# Editing an antibody Fv against ErpA

The target is the iron-sulfur cluster insertion protein ErpA from Buchnera aphidicola.

Target sequence: MYNIKLTKNSIKKILKITNKKLYFRIYIIGGGCNGFKYNFKIEKKIKKNDIIIKKNNIKMLIDHISIKYIKNGKIDYLENLEGSKFVVNNPNAKTTCSCGISFST

Starting Fv, numbered sequentially along each chain: VH: EVQLVQSGAEVKKPGASVKVSCKASGFEIEFYAMHWVRQRPGQGLEWIGWILKEAEKTMFDPKFQGKARITVDASISTAYLELSRLRSDDTAVYYCSRVGGEYWGQGTLVTVSS VL: AVVMTQTPLSLPVTLGQPASISCKSSQSLLNSYGFTMLNWFQQRPGQSPKRLIYLVSTRDSGVPDRFSGSGSGTDFTLKISRVEAEDLGVYYCWQDLSDYETFGQGTKLEIK

A model of the two together, with the target as the first chain:
């Protein structure tokens, strides 16, 4: 298994926004400050290269490339007066900058 | 560790059907797209199709539409390829593979001859 | 459908010498996440395919560093810096960008 951890804050938020009907997509995009950045999306459709990870009644969609950079990570949801966002903390990342975190609806 | 173990060789007559199995260990098969690929004697690899069981979604190369069926029984961690109306040019080694192509079964020889 | 074209189809080699295999795709393999979805596989006689390289140039675990991949857009190359006897077999490029996966025709690496 890929050993992806979810904080209580992330579980609460993901369950609310997916409403058990939708998937929570986690993916990477090349070109961040360390060569990639994490992104998140609420998704209805599965792509052929997706892996489904089911944890805490959440269905996560992660493509088979992105999973290599997300495995063993912890997903959290941060909420403050300036905004709210999902983050990934991956202690095994060789060179990382978590500067490119976005949430799209 | 991830392993894919396929059923043994089959000999069939033209017009028959065959069902090849692919047993997965080391992962939960329903959460990964499982692919089938064939290789006819002396030829290259041909993609047949894939299934992602949890999503209840399948896709086939158009030349295998109506010829191939792909299923998964998650309770025994096994994917299946069924081919109908076999012809001599369906003689090939059939492989299962997990999405991304990192893991492959050992192949199953299906021979179709009269 | 994405057409993958390999050259040469047969590559006679001398052990210890370099080898180079070309693969061209009929369209860009760049996905919406910024990754180029081109893989290289090795198939030794009587064996299943084995992935060597993914994302154009990333070697799989356990693959010797004498194998390297390069390219961009539609043009890709697999190189073996010093061919060893265990490297003999057929090499395939393979794209997994599109809804339908496609392979090149294969390049048979064989002793001169």
């Amino acid at each position: 298994m890929y050993n992806i951890k979810l904080t209580k804050n992330s579980i609460k938020k993901i369950l609310k926004i997916t409403n058990k009907k939708l998937y929570f997509r986690i993916y990477i995009i090349g070109g961040g400050c360390n060569g990639f950045k994490y992104n998140f999306k609420i998704e209805k459709k599965i792509k052929k290269n997706d892996i489904i990870i089911k944890k805490n009644n959440i269905k996560m969609l992660i493509d088979h490339i992105s999973i290599k950079y997300i495995k063993n990570g912890k997903i959290d949801y941060l909420e403050n007066l300036e905004g709210s966002k999902f983050v990934v903390n991956n202690p095994n990342a060789k060179t990382t900058c978590s500067c490119g975190i976005s949430f799209s609806t | 560790e991830v392993q894919l173990v396929q059923s043994g060789a089959e000999v069939k007559k033209p017009g028959a059907s065959v069902k090849v199995s692919c047993k997965a260990s080391g992962f939960e098969i329903e959460f990964y797209a499982m692919h089938w690929v064939r290789q006819r004697p002396g030829q290259g690899l041909e993609w047949i199709g894939w299934i992602l069981k949890e999503a209840e979604k399948t896709m086939f190369d158009p030349k295998f539409q109506g010829k191939a069926r792909i299923t998964v029984d998650a309770s025994i961690s096994t994917a299946y390829l069924e081919l109908s109306r076999l012809r001599s040019d369906d003689t090939a080694v059939y492989y299962c593979s997990r999405v991304g192509g990192e893991y492959w079964g050992q192949g199953t020889l299906v021979t179709v001859s009269s | 459908a994405v057409v993958m074209t390999q050259t040469p189809l047969s590559l006679p080699v001398t052990l210890g010498q370099p080898a180079s295999i070309s693969c061209k795709s009929s369209q860009s393999l760049l996905n919406s996440y910024g990754f180029t979805m081109l893989n290289w596989f090795q198939q030794r006689p009587g064996q299943s395919p084995k992935r060597l390289i993914y994302l154009v140039s990333t070697r799989d675990s356990g693959v010797p560093d004498r194998f390297s991949g390069s390219g961009s857009g539609t043009d890709f190359t697999l190189k073996i810096s010093r061919v060893e006897a265990e490297d003999l077999g057929v090499y395939y490029c393979w794209q997994d960008l599109s809804d339908y996966e496609t392979f090149g025709q294969g390049t048979k690496l064989e002793i001169k």

All structures and outcomes here are computed predictions, and none has been checked by experiment.

## 1. VL Met37→Leu

VL Met37, in CDR-L1, packs against Ile65 in a target helix. With leucine there, predicted affinity is essentially unchanged, and the starting design remains the current lead.

Leu37 only grazes target Asn49, and VH Lys57 loses its hydrogen bond to the backbone of target Ile46. Methionine's contact with Ile65 appears to contribute little.

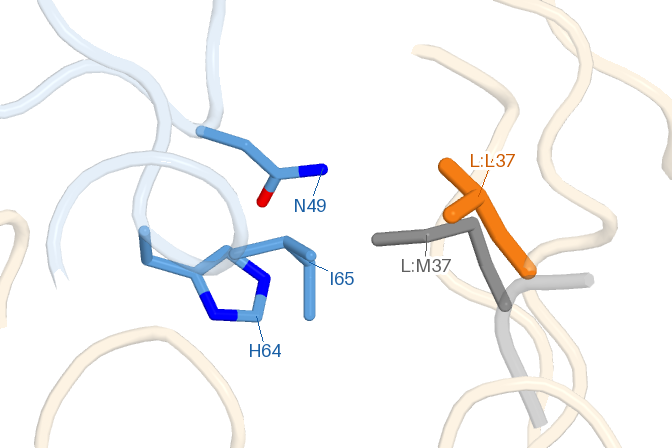
VL Met37→Leu near target Asn49, His64 and Ile65, with the old side chain gray, the new one orange and target residues blue. These views use one predicted model apiece and draw its polar contacts as dashes; some don't hold up in repeat predictions, and the text doesn't count them.

## 2. VH Gly100→Gln / VL Tyr54→Met

VH Gly100, in CDR-H3, just brushes target His64, while the framework residue VL Tyr54 rests on target Lys68. Computed binding goes down, and both edits are dropped.

Gln100 packs on target Asn49 and hydrogen-bonds to His64, and Met54 touches Ile65 and Lys68. However, VH Phe31 loses its backbone hydrogen bond with target Ile52, and VH Leu52 shifts from Ile52 to Ile46. Loosening that strand contact may outweigh the gains, though neither edit can be singled out.

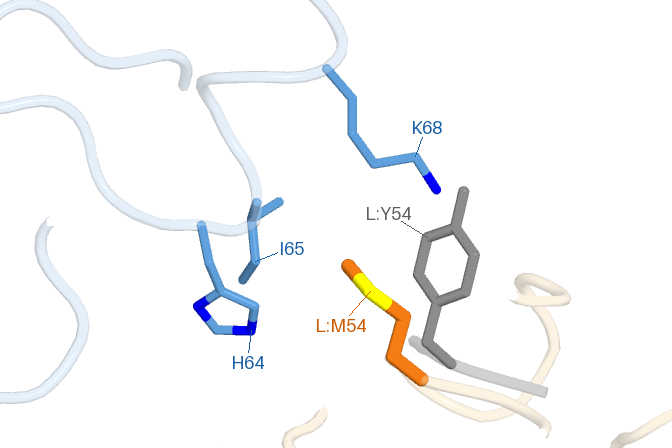
VL Tyr54→Met beside target His64, Ile65 and Lys68.

## 3. VH Arg98→His

VH Arg98, at the base of CDR-H3, makes only glancing contact with target Tyr2. The histidine design is expected to be a weaker binder and is set aside.

No reliable bound arrangement emerges, so contacts cannot explain the result. Arginine here may help shape the loop.

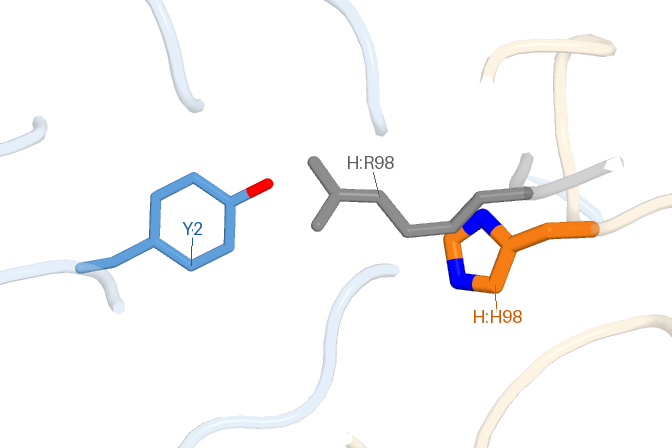
VH Arg98→His near target Tyr2.

## 4. VL Tyr33→Arg / VL Glu101→Asp

VL Tyr33, in CDR-L1, packs on target Tyr27 and Asp63, hydrogen-bonds to Lys47 and pairs its backbone with Gly30. VL Glu101, in CDR-L3, forms a salt bridge with target Lys48. Predicted affinity increases, making this design the current lead.

Arg33 keeps the Gly30 bond, packs on Tyr27 and Ile29, and forms a salt bridge with Asp63, despite the nearby positive charge of target Arg25. The shorter Asp101 retains the Lys48 bridge and packs against that lysine, as VH His35 now does. Either the new charge pair or a snugger fit around Lys48 could account for the gain.

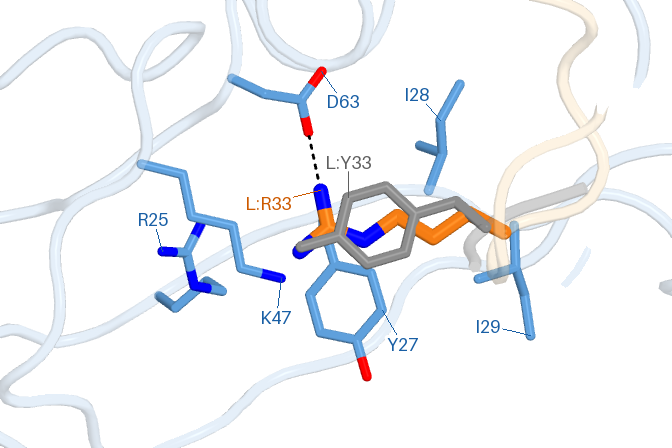
VL Tyr33→Arg among target Arg25, Tyr27, Ile28, Ile29, Lys47 and Asp63.

## 5. VH Phe31→Leu

VH Phe31, in CDR-H1, pairs its backbone with target Ile52 and lies against Ile52 and Lys54. Computed binding holds about level, so design 4 stays the current lead.

Leu31 gives up Lys54 but keeps both the backbone bond and the packing on Ile52, which are probably the more important parts of this contact.

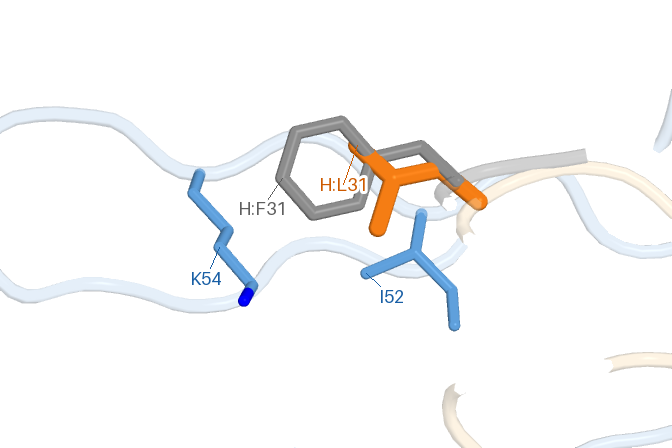
VH Phe31→Leu against target Ile52 and Lys54.

## 6. VH Ala33→Arg / VH Gly100→His

VH Ala33, in CDR-H1, sits at the edge of contact with target Lys48 and Asp50, as VH Gly100 does with His64. Predicted affinity decreases sharply, and the pair is discarded.

The complex cannot be modelled with confidence. Both edits replace tiny residues with bulky ones, and arginine brings positive charge toward Lys48, so crowding and repulsion are plausible but unconfirmed causes.

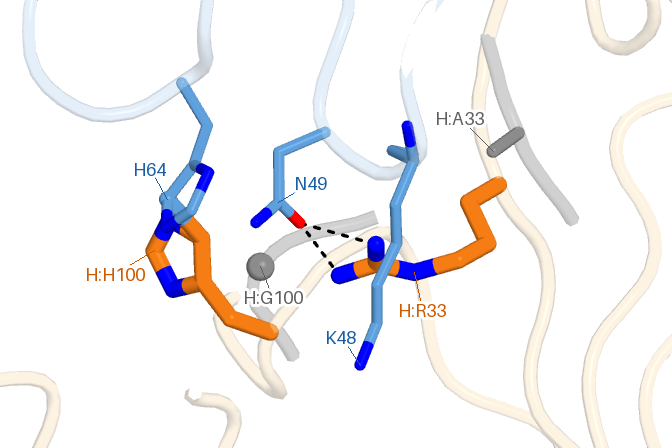
VH Ala33→Arg and VH Gly100→His near target Lys48, Asn49 and His64.

## 7. VL Asp99→Val / VL Asp101→Arg

Both aspartates belong to CDR-L3: Asp99 skims target Lys48, and Asp101 packs and forms a salt bridge with it. This design is expected to be a much weaker binder and goes no further.

Again there is no dependable bound structure. Removing negative charges and adding a positive one probably makes the site hostile to lysine, although the edits cannot be judged separately.

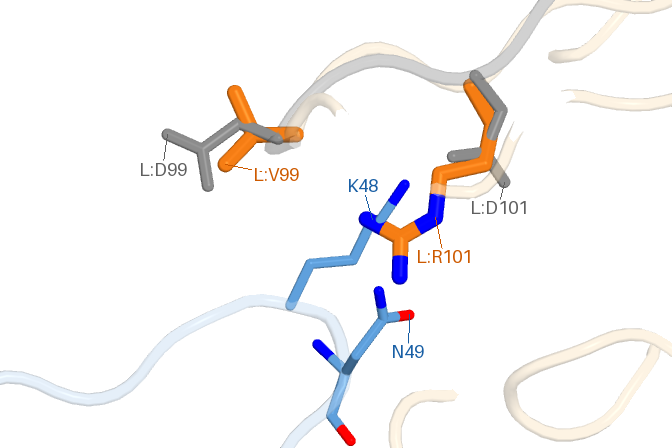
VL Asp99→Val and VL Asp101→Arg near target Lys48 and Asn49, with the variant laid onto the earlier design's pose.

## 8. VH Ala33→Ser

In the current lead, VH Ala33 scarcely reaches target Lys48 and Asp50. With serine, computed binding goes up, and the edit is carried forward.

Ser33 hydrogen-bonds to the backbone of Lys48, and its own backbone bonds with that of Asp50. VH Val99 also gains packing on target Ile51. A hydroxyl seems to suit this spot because it offers the target loop a polar partner with little added bulk.

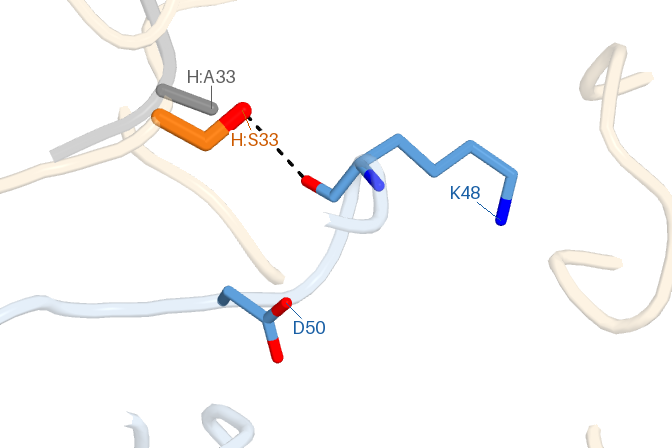
VH Ala33→Ser beside target Lys48 and Asp50.

## 9. VL Leu55→Met

VL Leu55, in CDR-L2, packs on target Ile65. The methionine design is expected to bind about as well, leaving design 8 as the current lead.

Met55 covers the same isoleucine, suggesting that this helix surface accepts hydrophobic side chains of different shapes.

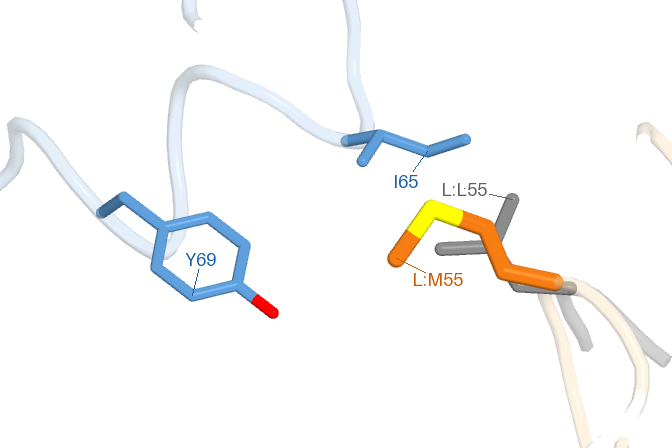
VL Leu55→Met near target Ile65 and Tyr69.

## 10. VH Glu54→Pro

VH Glu54, in CDR-H2, packs on target Ile52 and forms a salt bridge with Lys59. Computed binding goes down steeply, and proline is rejected.

Pro54 still touches Ile52, but the bridge is gone. VH Trp50 also loses target Ile46 and Lys47, and VH His35 loses its hydrogen bond to the Lys48 backbone. Giving up the charge pair without new packing at this position is a likely cost, and proline may also strain the loop.

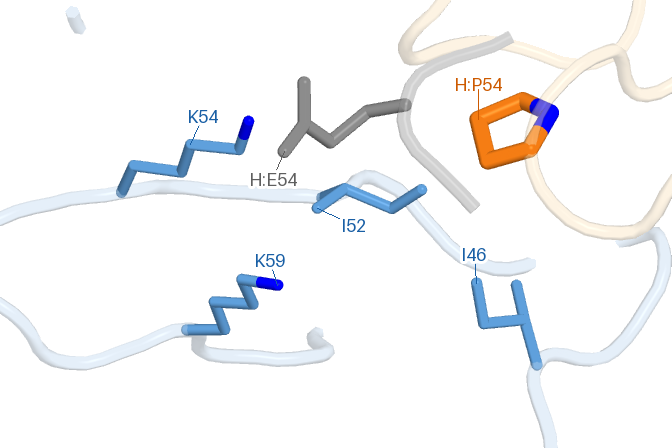
VH Glu54→Pro among target Ile46, Ile52, Lys54 and Lys59.

## 11. VH His35→Asp / VL Met37→Asn

VH His35, in CDR-H1, packs on target Lys48 and hydrogen-bonds to its backbone. VL Met37 now lies only loosely against target Asn49 and Ile65. The result is a large decrease in predicted affinity, and neither edit is kept.

Asp35 forms a salt bridge with Lys48 in place of histidine's contacts, while Asn37 finds no lasting partner. VH Trp50 and Leu52 both lose target Ile46. The new bridge may not repay the lost packing and the cost of burying polar groups, but either edit could be responsible.

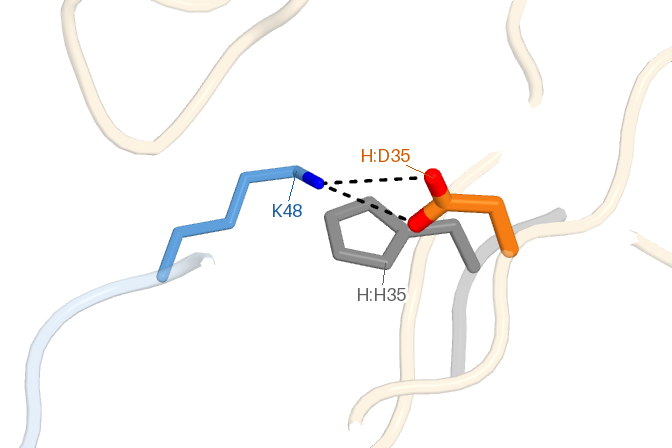
VH His35→Asp next to target Lys48.

## 12. VH Glu54→Leu

This edit again replaces the glutamate that touches target Ile52 and pairs with Lys59. The design is expected to be a far weaker binder, so design 8 remains the current lead.

Leu54 packs only on Ile52, and VH His35 and Trp50 lose the same contacts as with proline. Backbone rigidity is thus unlikely to be the whole explanation for design 10. Neither residue appears to offer enough in exchange for the salt bridge.

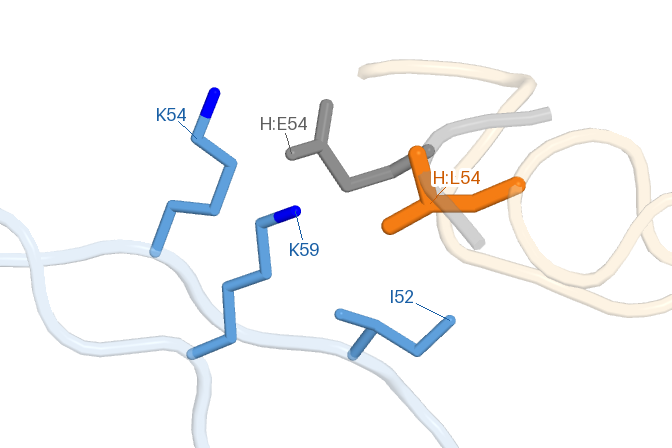
VH Glu54→Leu near target Ile52, Lys54 and Lys59.

## 13. VL Leu55→Tyr / VL Asp101→Asn

VL Leu55 rests on target Ile65, and VL Asp101 holds target Lys48 through packing and a salt bridge. Predicted affinity hardly moves, and the current lead stands.

Tyr55 still packs on Ile65, and Asn101 hydrogen-bonds to Lys48. Meanwhile, VL Asp96 takes up a salt bridge with Lys48, and VL Asp60 forms one with target Lys68. These may compensate for the charge removed at position 101.

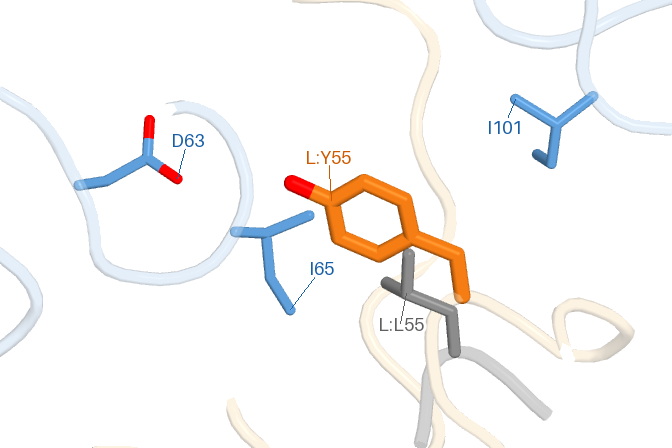
VL Leu55→Tyr near target Asp63, Ile65 and Ile101.

## 14. VH Phe31→Tyr / VL Tyr100→Asp

VH Phe31 has its backbone bond to target Ile52 and its packing on Ile52 and Lys54, whereas VL Tyr100, in CDR-L3, only grazes target Lys48. Computed binding goes down, and the edits are left behind.

Both new residues reproduce the old contacts, and Asp100 gains no salt bridge. VH His35 and Trp50 lose contacts with the target's Lys48 loop, but that also happens in design 13 without a predicted penalty. The contacts leave this decline unexplained.

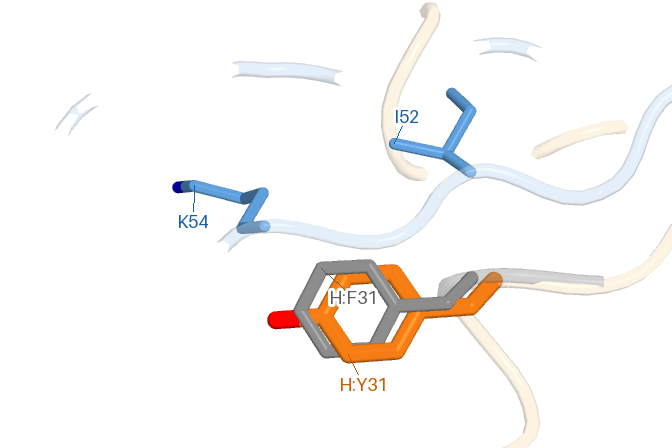
VH Phe31→Tyr against target Ile52 and Lys54.

## 15. VH Glu54→Tyr

Tyrosine now replaces VH Glu54, with its packing on target Ile52 and its salt bridge to Lys59. The design is expected to be a stronger binder and becomes the current lead.

Tyr54 spans target Tyr23, Ile46 and Ile52. The bridge disappears, along with the same VH His35 and Trp50 contacts lost with proline and leucine. What sets tyrosine apart is its reach: the broad ring covers more hydrophobic surface, which probably more than repays those losses.

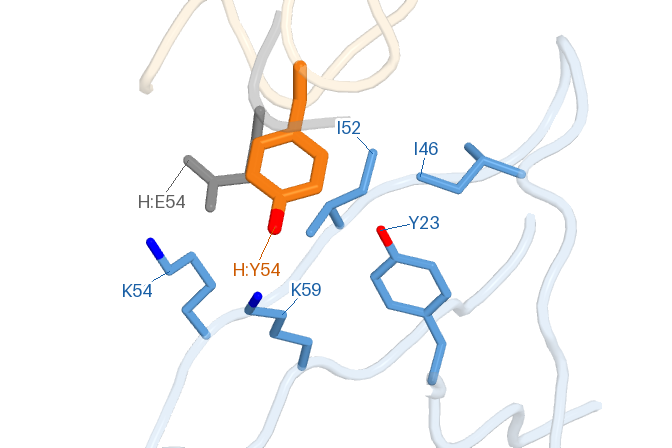
VH Glu54→Tyr among target Tyr23, Ile46, Ile52, Lys54 and Lys59.

## 16. VH Glu102→Ile

VH Glu102, in CDR-H3, forms a salt bridge with target Lys68. There is no appreciable change in computed binding, so glutamate stays.

Ile102 makes only marginal contact with the lysine. The bridge seems to be worth little, perhaps because water competes for both charges.

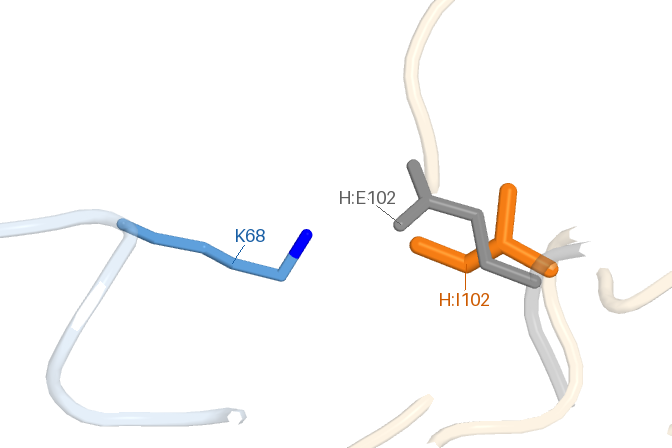
VH Glu102→Ile near target Lys68.

## 17. VH Gly100→Ile / VL Asp99→Gly

VH Gly100 lightly touches target His64, and VL Asp99 does the same with target Lys48. Predicted affinity decreases greatly, and design 15 remains the current lead.

Ile100 packs on target Asn49 and His64, and the Gly99 backbone hydrogen-bonds to Lys48. VH Ser33 leaves Lys48 for Asn49, which gains a bond to VH His35 but loses its bond to the VL Asp96 backbone. Added bulk may displace the target loop, or losing an acid near Lys48 may be the cost.

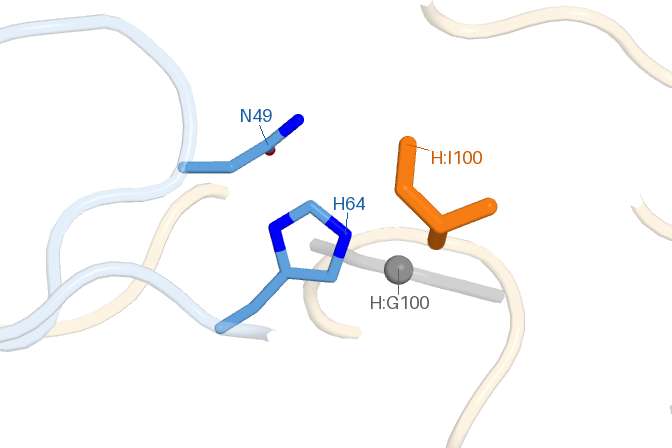
VH Gly100→Ile beside target Asn49 and His64.

## 18. VL Phe35→Gly

VL Phe35, in CDR-L1, lies across the target strand at Ile28, Ile29 and Gly30. Computed binding stays roughly the same, and the edit is not adopted.

Gly35 retains just a faint contact with Gly30. Despite its extent, the ring's packing appears dispensable.

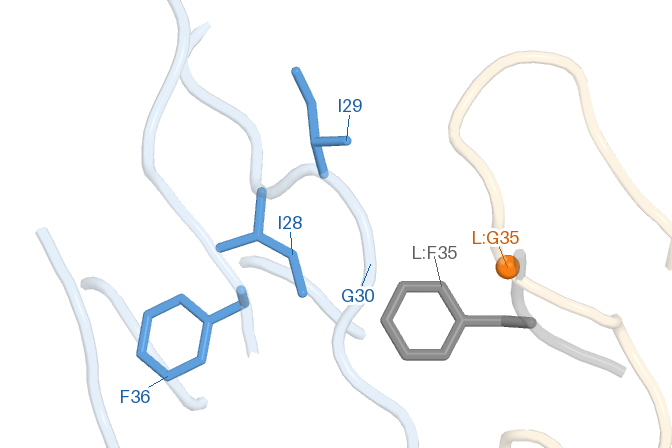
VL Phe35→Gly near target Ile28, Ile29, Gly30 and Phe36.

## The final design

Design 15 is the best overall, combining VH Ala33→Ser / VH Glu54→Tyr / VL Tyr33→Arg / VL Glu101→Asp. It is expected to be a much stronger binder than the starting Fv, and its interface is modelled with confidence.

Final sequence: VH: EVQLVQSGAEVKKPGASVKVSCKASGFEIEFYSMHWVRQRPGQGLEWIGWILKYAEKTMFDPKFQGKARITVDASISTAYLELSRLRSDDTAVYYCSRVGGEYWGQGTLVTVSS VL: AVVMTQTPLSLPVTLGQPASISCKSSQSLLNSRGFTMLNWFQQRPGQSPKRLIYLVSTRDSGVPDRFSGSGSGTDFTLKISRVEAEDLGVYYCWQDLSDYDTFGQGTKLEIK

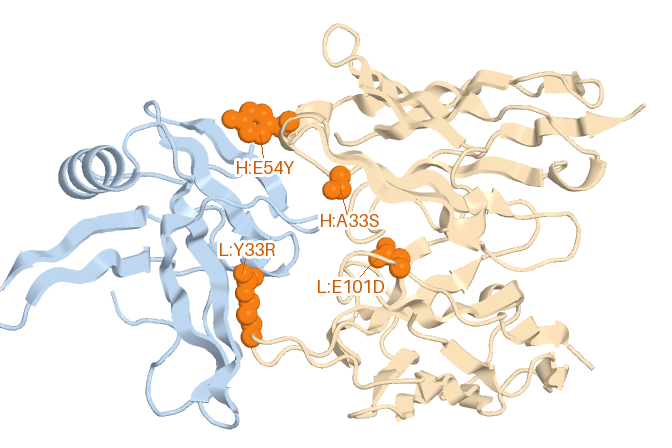
The final complex, with the target pale blue, the binder pale orange and side chains that differ from the start shown as orange spheres.

## What this target wants from a binder

The predictions favor a close, polar fit around the target's Lys48 loop. Small VH Ser33 bonds to its backbone, VH His35 and Trp50 pack on the lysine, and CDR-L3 supplies negative charge. VL Asp101 provides the salt bridge, though asparagine is tolerated in a design where VL Asp96 takes over.

On target Tyr23, Ile46 and Ile52, they favor a broad aromatic side chain at VH 54, alongside the backbone pairing of VH 31 with Ile52. Arginine at VL 33 complements target Asp63, although its benefit is seen only together with VL Asp101. The packing of VL 35 on the target strand, the shape of VL 55 on Ile65 and the VH Glu102 bridge to Lys68 seem less demanding.

The predictions argue against proline or leucine at VH 54 and histidine at VH 98. On the less direct evidence of paired edits, they also favor keeping VH Gly100, VH His35 and VL Asp99, and avoiding arginine beside target Lys48.